Tuning a minibinder against a GNAT acetyltransferase

A tryptophan, with its broad aromatic ring, sits in a loop beside a run of strands on the target, a GNAT family acetyltransferase from Pseudonocardiaceae. The binder is a 92-residue miniprotein that faces this loop and these strands. Every structure and effect on binding here is a computational prediction, presumably a reasonable guess but never a measurement.

Target sequence: MSTSRFTAGAPAVEIIRVGPGLWHALDDDRVAGHGEATTRPDGRVSLTVDAWHRPVFDQLARTMLADLPGPLHTVVDGADHELLAAWQAAGLAFGRREWDYVLPTTAVPALPPAGVTLQPSAHEVVAVEGGERVGEIRVVRVRVDRIDLVTVVPTHRRRGIARALVTHALGVLHQAGVERAYARVDEADPAATALFEGFGDRTTSTVELVRDGR

Starting binder: MARRVSFLSKVTFNVDSPDGLATAEGEVLFFPDKIIVDGTIETFDPDPDRLARLRLNVYDADGRLLESRTVLRYAREESPFFVAFDNVTVDD

The two are predicted to dock like this:
Amino acid sequence: MSTSRFTAGAPAVEIIRVGPGLWHALDDDRVAGHGEATTRPDGRVSLTVDAWHRPVFDQLARTMLADLPGPLHTVVDGADHELLAAWQAAGLAFGRREWDYVLPTTAVPALPPAGVTLQPSAHEVVAVEGGERVGEIRVVRVRVDRIDLVTVVPTHRRRGIARALVTHALGVLHQAGVERAYARVDEADPAATALFEGFGDRTTSTVELVRDGR
Amino acid sequence: MARRVSFLSKVTFNVDSPDGLATAEGEVLFFPDKIIVDGTIETFDPDPDRLARLRLNVYDADGRLLESRTVLRYAREESPFFVAFDNVTVDD
């Protein structure tokens, strides 16, 4: 930080909207920050703000929030406490936190509950009991093996079906020479948290901050 | 130096995510009293909810971490970004 006279940015930069989802903060004709609003495929509007320092961030965020109707959200690294505080001071509220897990693969055999069979296919394993599909796990293999979905029918939860599905998937990956798989867990899902903590460790988190519709 | 138009040095970068689904490229500009990173993130993941995570670390000459920032962008967009580290002194 320059201590000689101020900050690189002036406290009262000029904010201009240069497009439907784009704002610039100008300090003597130089771009000291920009903000974007992007409509996502599901219709939610996502915000980003990049700024030289906090006062520029605050002015951009304030202007964007005043300009934009409807529900808004942004995503922030869970360890970035300064950015989290900055967005909350601008008026966004905590929405949710998701944790990323790294899961070592192992050759441990899956042990499903009595009456349950595991039926593997190209990209998923399905748990079946009495002819009914009672759970599934899906693995996505683009360049990193990622567990995309684990579900168990609500009436069959707490019977170890999810654990068997994860164990089986990790075993398949292990046989394929894959050392690690990855999963993402909503912090507010205690069943999924307990499940994946049995297989691996948390690494990073992402926090979603929201403003409801206006 | 009276203006910020001159910098001490510039480094370009191009890095891939470990999963290969995202790249980040751009420039790092070293000024006497700050570091500016200006770049773009490109993503190739077909999942619209996937986030690309870029971590930027500043180390001193002894390898100690001085400051860190994280840029998050949804994977489906080419996204510009810039970051300023204004709590550092550059001695090159």

Each variant carries substitutions in the binder and is compared with the parent sequence, the best design up to that point.

D38R with T70S ranks lower than the parent sequence. The binder's T70, on strand 5, hydrogen-bonds to the target's D77, while D38, on strand 3, has no stable partner. Serine keeps the hydroxyl, but the variant cannot be placed reliably, so its contacts offer no explanation.

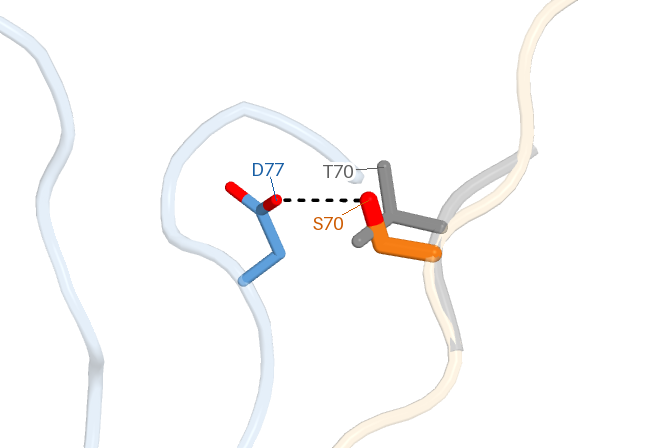
T70S near the target's D77, with the old side chain in gray, the new one in orange and target residues in blue. These views use one predicted model apiece and draw its polar contacts as dashes; only those that persist from model to model count as bonds in the text.

Pairing T70S with V83F is expected to reduce affinity. The binder's V83, on strand 6, makes no lasting contact, and the binding geometry is again uncertain. Serine is common to both variants, but it is not tested alone.

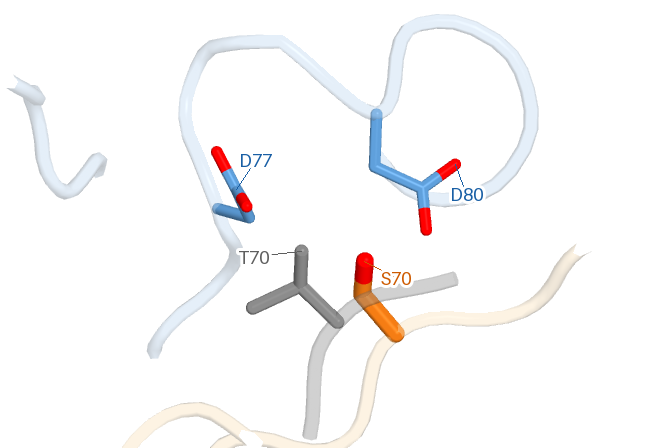
T70S with the target's D77 and D80.

L51V plus E77T ranks lower. On binder strand 4, L51 rests against the target's T206, whereas the shorter valine only grazes the target's R184. Binder loop position 77 stays out of contact, so the lost reach at 51 is the likelier cause.

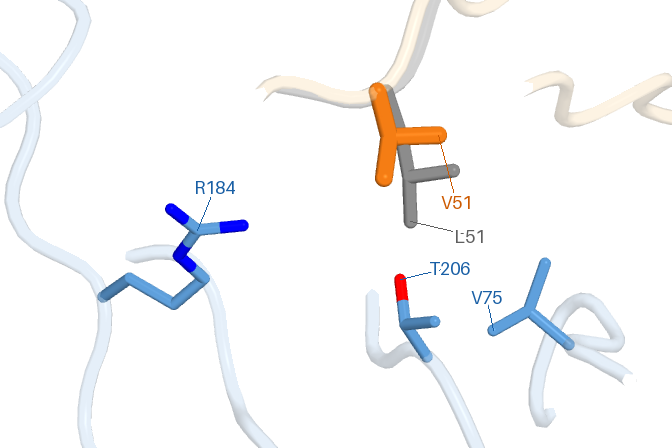
L51V with the target's V75, R184 and T206.

R73K and F82D together are expected to reduce affinity sharply. In the parent sequence, R73 on strand 5 forms a salt bridge with the target's D50, and F82 on strand 6 lies against the target's A32, D50, A51 and W52. No dependable arrangement emerges for the variant. Plausibly, aspartate removes a hydrophobic surface and brings negative charge near D50, though the lysine may contribute.

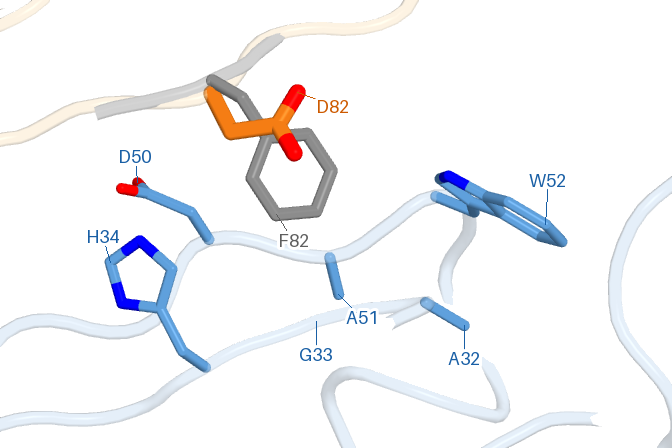
F82D, with the variant laid onto the earlier design's pose, beside the target's A32, D50, A51 and W52.

The variant with D47Q and A84L ranks lower. Binder loop residue D47 has no regular partner, but A84, on strand 6, touches the target's W52. Leucine may be too bulky there, although the predicted complex is too uncertain to show it.

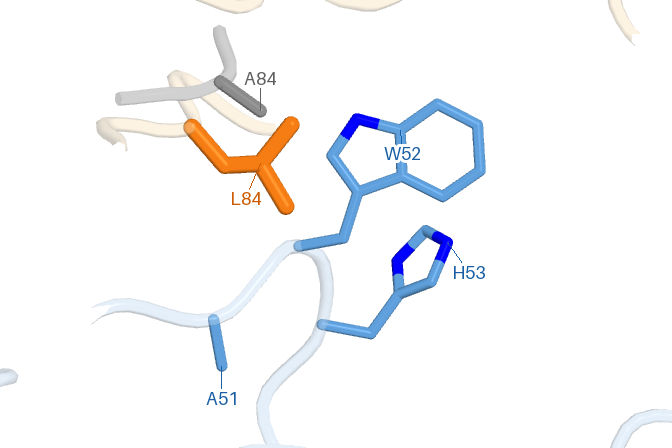
A84L with the target's A51, W52 and H53.

I36M with F82M is expected to enhance affinity, and it becomes the parent sequence. On binder strand 3, M36 reaches the target's F6 and W52, where isoleucine had no stable contact. M82 keeps the backbone hydrogen bond to the target's D50 and the contact with W52, and now lies along its G33 and H34. The binder shifts, bringing its D38 against W52 and its E67 near the target's like-charged E82. Flexible methionines may mould well around the tryptophan, but their contributions cannot be separated.

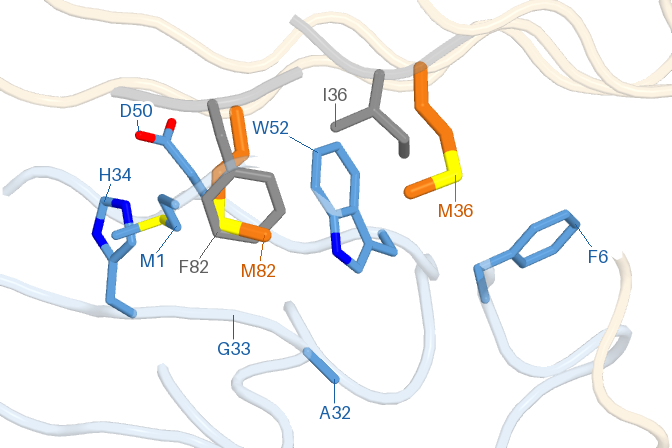
F82M and I36M with the target's F6, G33, H34, D50 and W52.

F31G plus I35V ranks lower. The binder's F31, on strand 2, leans on the target's R5 and F6, and glycine has no side chain to do so. Position 35 touches the target in neither form. Losing the ring may cost contact or destabilize the binder's strand.

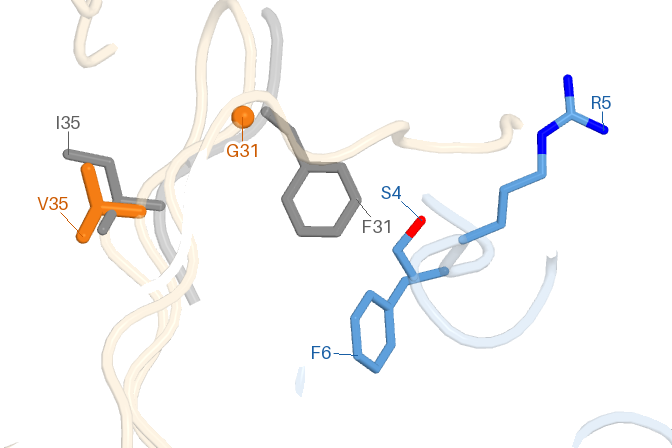
F31G and I35V with the target's S4, R5 and F6.

Combining M36L with R55Y is expected to reduce affinity. Leucine retains the target's W52 but not F6, and tyrosine, on binder strand 4, gives up the arginine's marginal approach to the target's D77. The binder moves, and its M82 loses the backbone hydrogen bond to the target's D50, which may account for some of the drop.

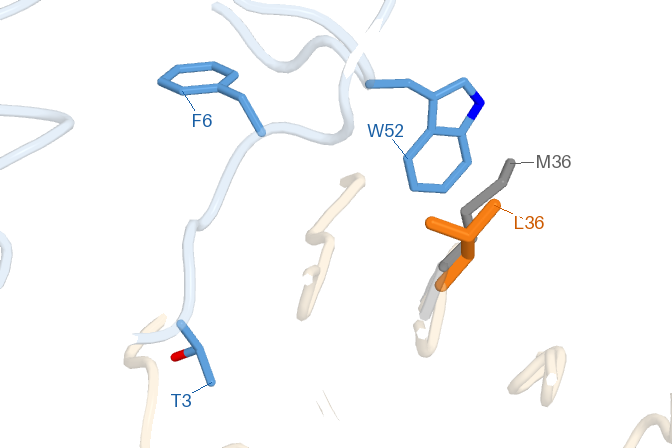
M36L with the target's T3, F6 and W52.

L21K with M36I also ranks lower. Binder loop residue L21 rests on the target's R143, which lysine scarcely reaches, perhaps because their charges repel. The restored isoleucine touches the target's W52 without F6, and the binder shifts so that its D38 leaves W52. Either substitution could be responsible.

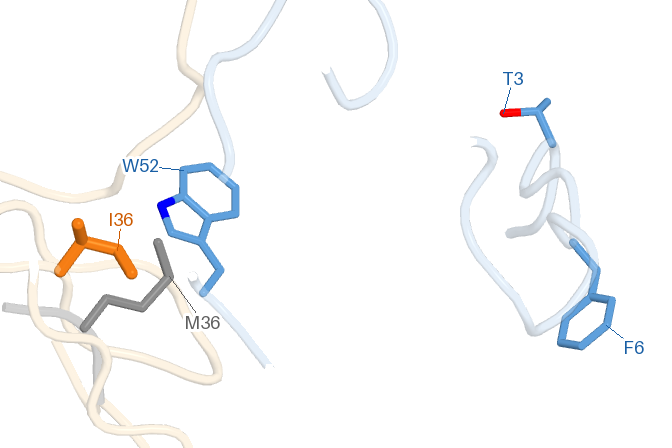
M36I with the target's T3, F6 and W52.

R4Q and R76W are expected to reduce affinity greatly. Both arginines sit in binder loops and form salt bridges, R4 with the target's D28 and R76 with its E36. Neither replacement is charged, which may be why the variant finds no well-defined position.

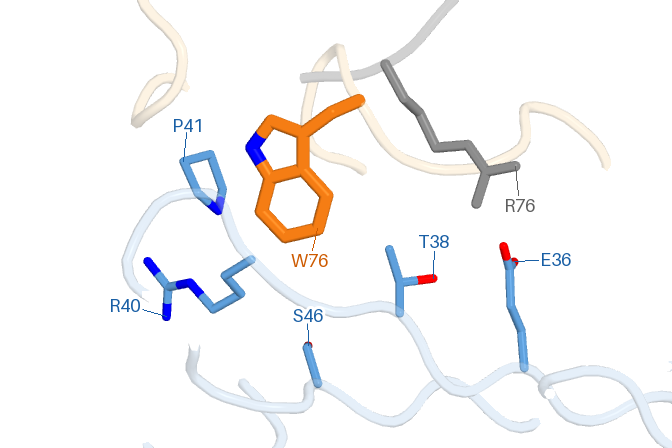
R76W with the target's E36, T38, R40 and S46.

E67K with T70S ranks higher and is carried forward as the parent sequence. Lysine, on binder strand 5, gains no stable partner but removes the like-charge pairing with the target's E82. S70 hydrogen-bonds to the target's D77, which T70 merely touched in the outgoing parent. The binder's D19 also gains a backbone hydrogen bond to the target's R143. Since T70S appeared earlier in lower-ranking variants, its value presumably depends on context, or the charge reversal supplies the benefit.

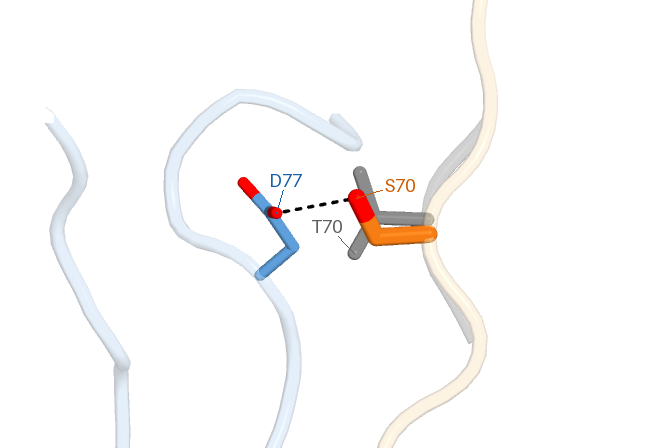
T70S beside the target's D77.

M36Y plus D86E ranks about level with the parent sequence. Tyrosine keeps the target's W52 and loses F6, while E86, on binder strand 6, just brushes the target's W52 and H53. As the binder shifts, its R50 gains a salt bridge to the target's D148, and its R3, R4 and V5 lose bonds near the target's N-terminus. These changes may offset each other.

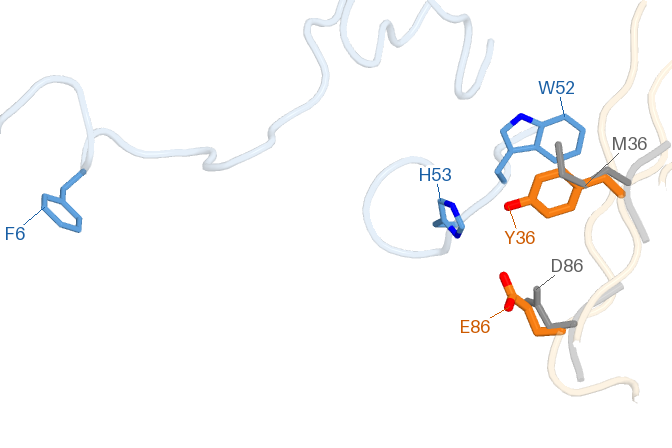
M36Y and D86E with the target's F6, W52 and H53.

V5D with M36Y is expected to leave affinity essentially unchanged. Binder loop position 5 loses its backbone pairing with the target's F6, and neighboring pairings go too. Y36 lies against the target's W52 and hydrogen-bonds to H53. Position 36 thus seems to tolerate a long aromatic side chain, and touching F6 looks dispensable.

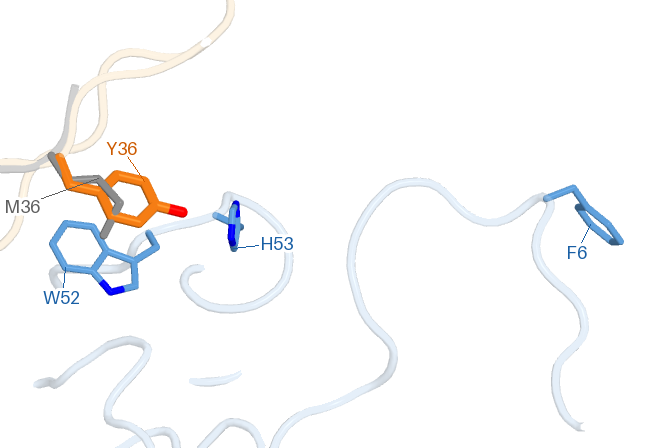
M36Y with the target's F6, W52 and H53.

R53K together with R69Y ranks far lower. On binder strand 4, lysine preserves the salt bridge to the target's D77 and the hydrogen bond to T204, though it lies less closely against T204. On strand 5, tyrosine trades R69's contact with the target's D80 and salt bridge to E82 for contact with L83, and the binder shifts. Removing a positive charge from this acidic patch is a plausible cause, but the lysine cannot be cleared.

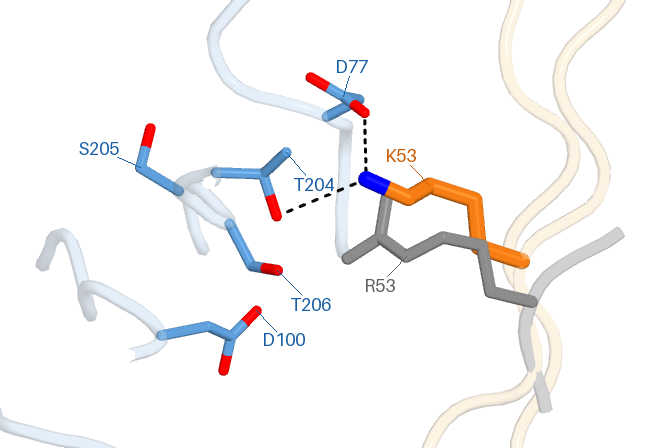
R53K with the target's D77, D100, T204 and T206.

L51M and F81I are expected to reduce affinity. Methionine meets the target's V75 just as leucine does, and binder position 81, on strand 6, is marginal with either side chain. The binder's D19 loses its hydrogen bond to the target's R143, but the local contacts explain little.

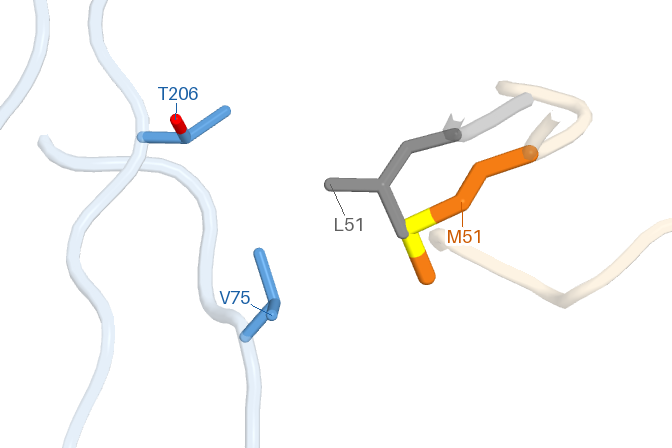
L51M with the target's V75 and T206.

With E27W and A84P, the ranking hardly moves. Tryptophan, on binder strand 2, loses the glutamate's hydrogen bond to the target's T3, while compact proline sits closer against the target's W52 than alanine does. The binder's R69 also loses its salt bridge to the target's E82, so that bridge alone is probably not decisive.

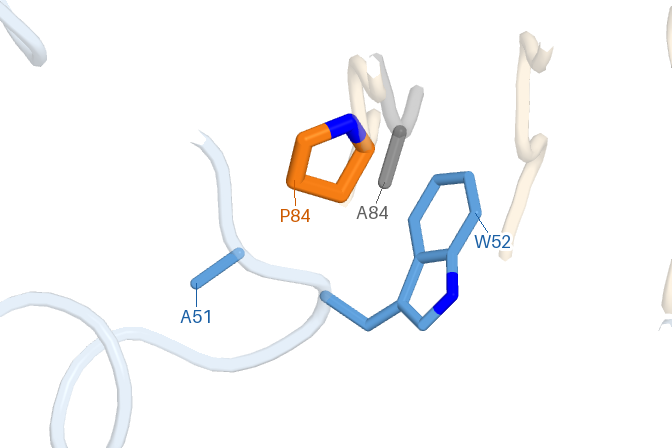
A84P with the target's A51 and W52.

L21I plus Y74V ranks lower. The binder's Y74, on strand 5, lies against the target's R40 and V75, whereas valine hardly reaches R40. The binder's P48 and D49 lose their hydrogen bond and salt bridge to R40 as well, suggesting that the ring supports this cluster. Isoleucine at 21 also loosens contact with the target's V142.

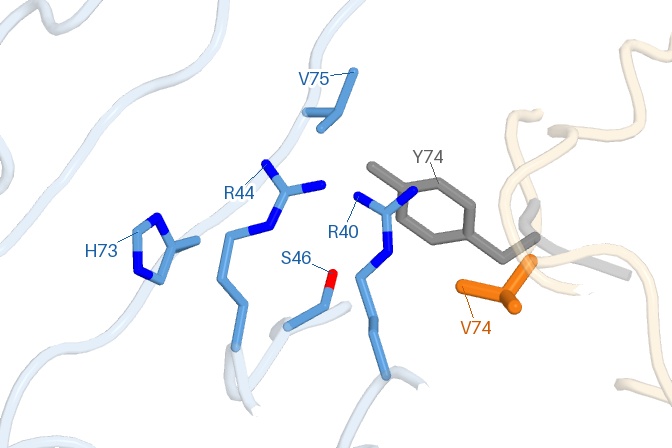
Y74V with the target's R40, S46, H73 and V75.

S68L with D86E is expected to enhance affinity and becomes the parent sequence. Neither original residue has a stable partner. L68, on binder strand 5, now covers the target's A79 and D80, and the longer E86 hydrogen-bonds to the target's H53. The binder's S70 adds a backbone hydrogen bond to D80, while its R3 and R4 lose their bonds to the target. D86E brought no net gain alongside M36Y, which hints at a role for leucine without isolating it.

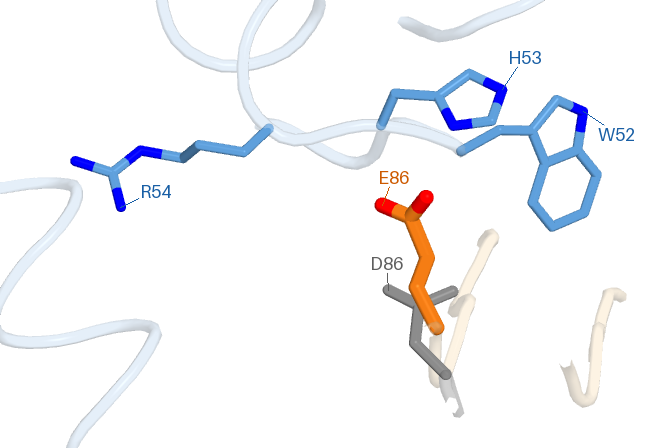
D86E with the target's W52, H53 and R54.

This design, carrying I36M, E67K, S68L, T70S, F82M and D86E, is the best overall. It ranks far higher than the start, and its interface is predicted with confidence.

Final binder: MARRVSFLSKVTFNVDSPDGLATAEGEVLFFPDKIMVDGTIETFDPDPDRLARLRLNVYDADGRLLKLRSVLRYAREESPFMVAFENVTVDD

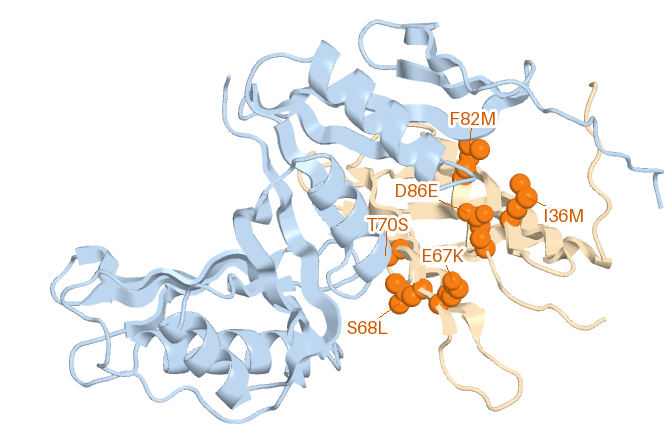
The final complex, with the target in pale blue, the binder in pale orange and side chains that differ from the start as orange spheres.

The predictions favor a binder that surrounds the target's W52 with hydrophobic side chains: methionine at binder position 82, methionine or tyrosine at 36, and compact alanine or proline at 84. Glutamate at 86 can reach the adjacent H53. They also favor positive charge facing the target's acids, with the binder's R53 and R55 at D77, R69 at D80 and E82, R73 at D50 and R76 at E36.

Between these, the preferred binder has leucines at 21, 51 and 68, a small hydroxyl side chain at 70 for the target's D77, and Y74 beside D49 at the target's R40. Contacts from the binder's N-terminus appear expendable. The predictions argue against acids at 67 or 82, a bulky residue at 84, shortening 51 or 74, and replacing arginines at 53, 69, 73 or 76. Because the substitutions come in pairs, each of these preferences remains an inference.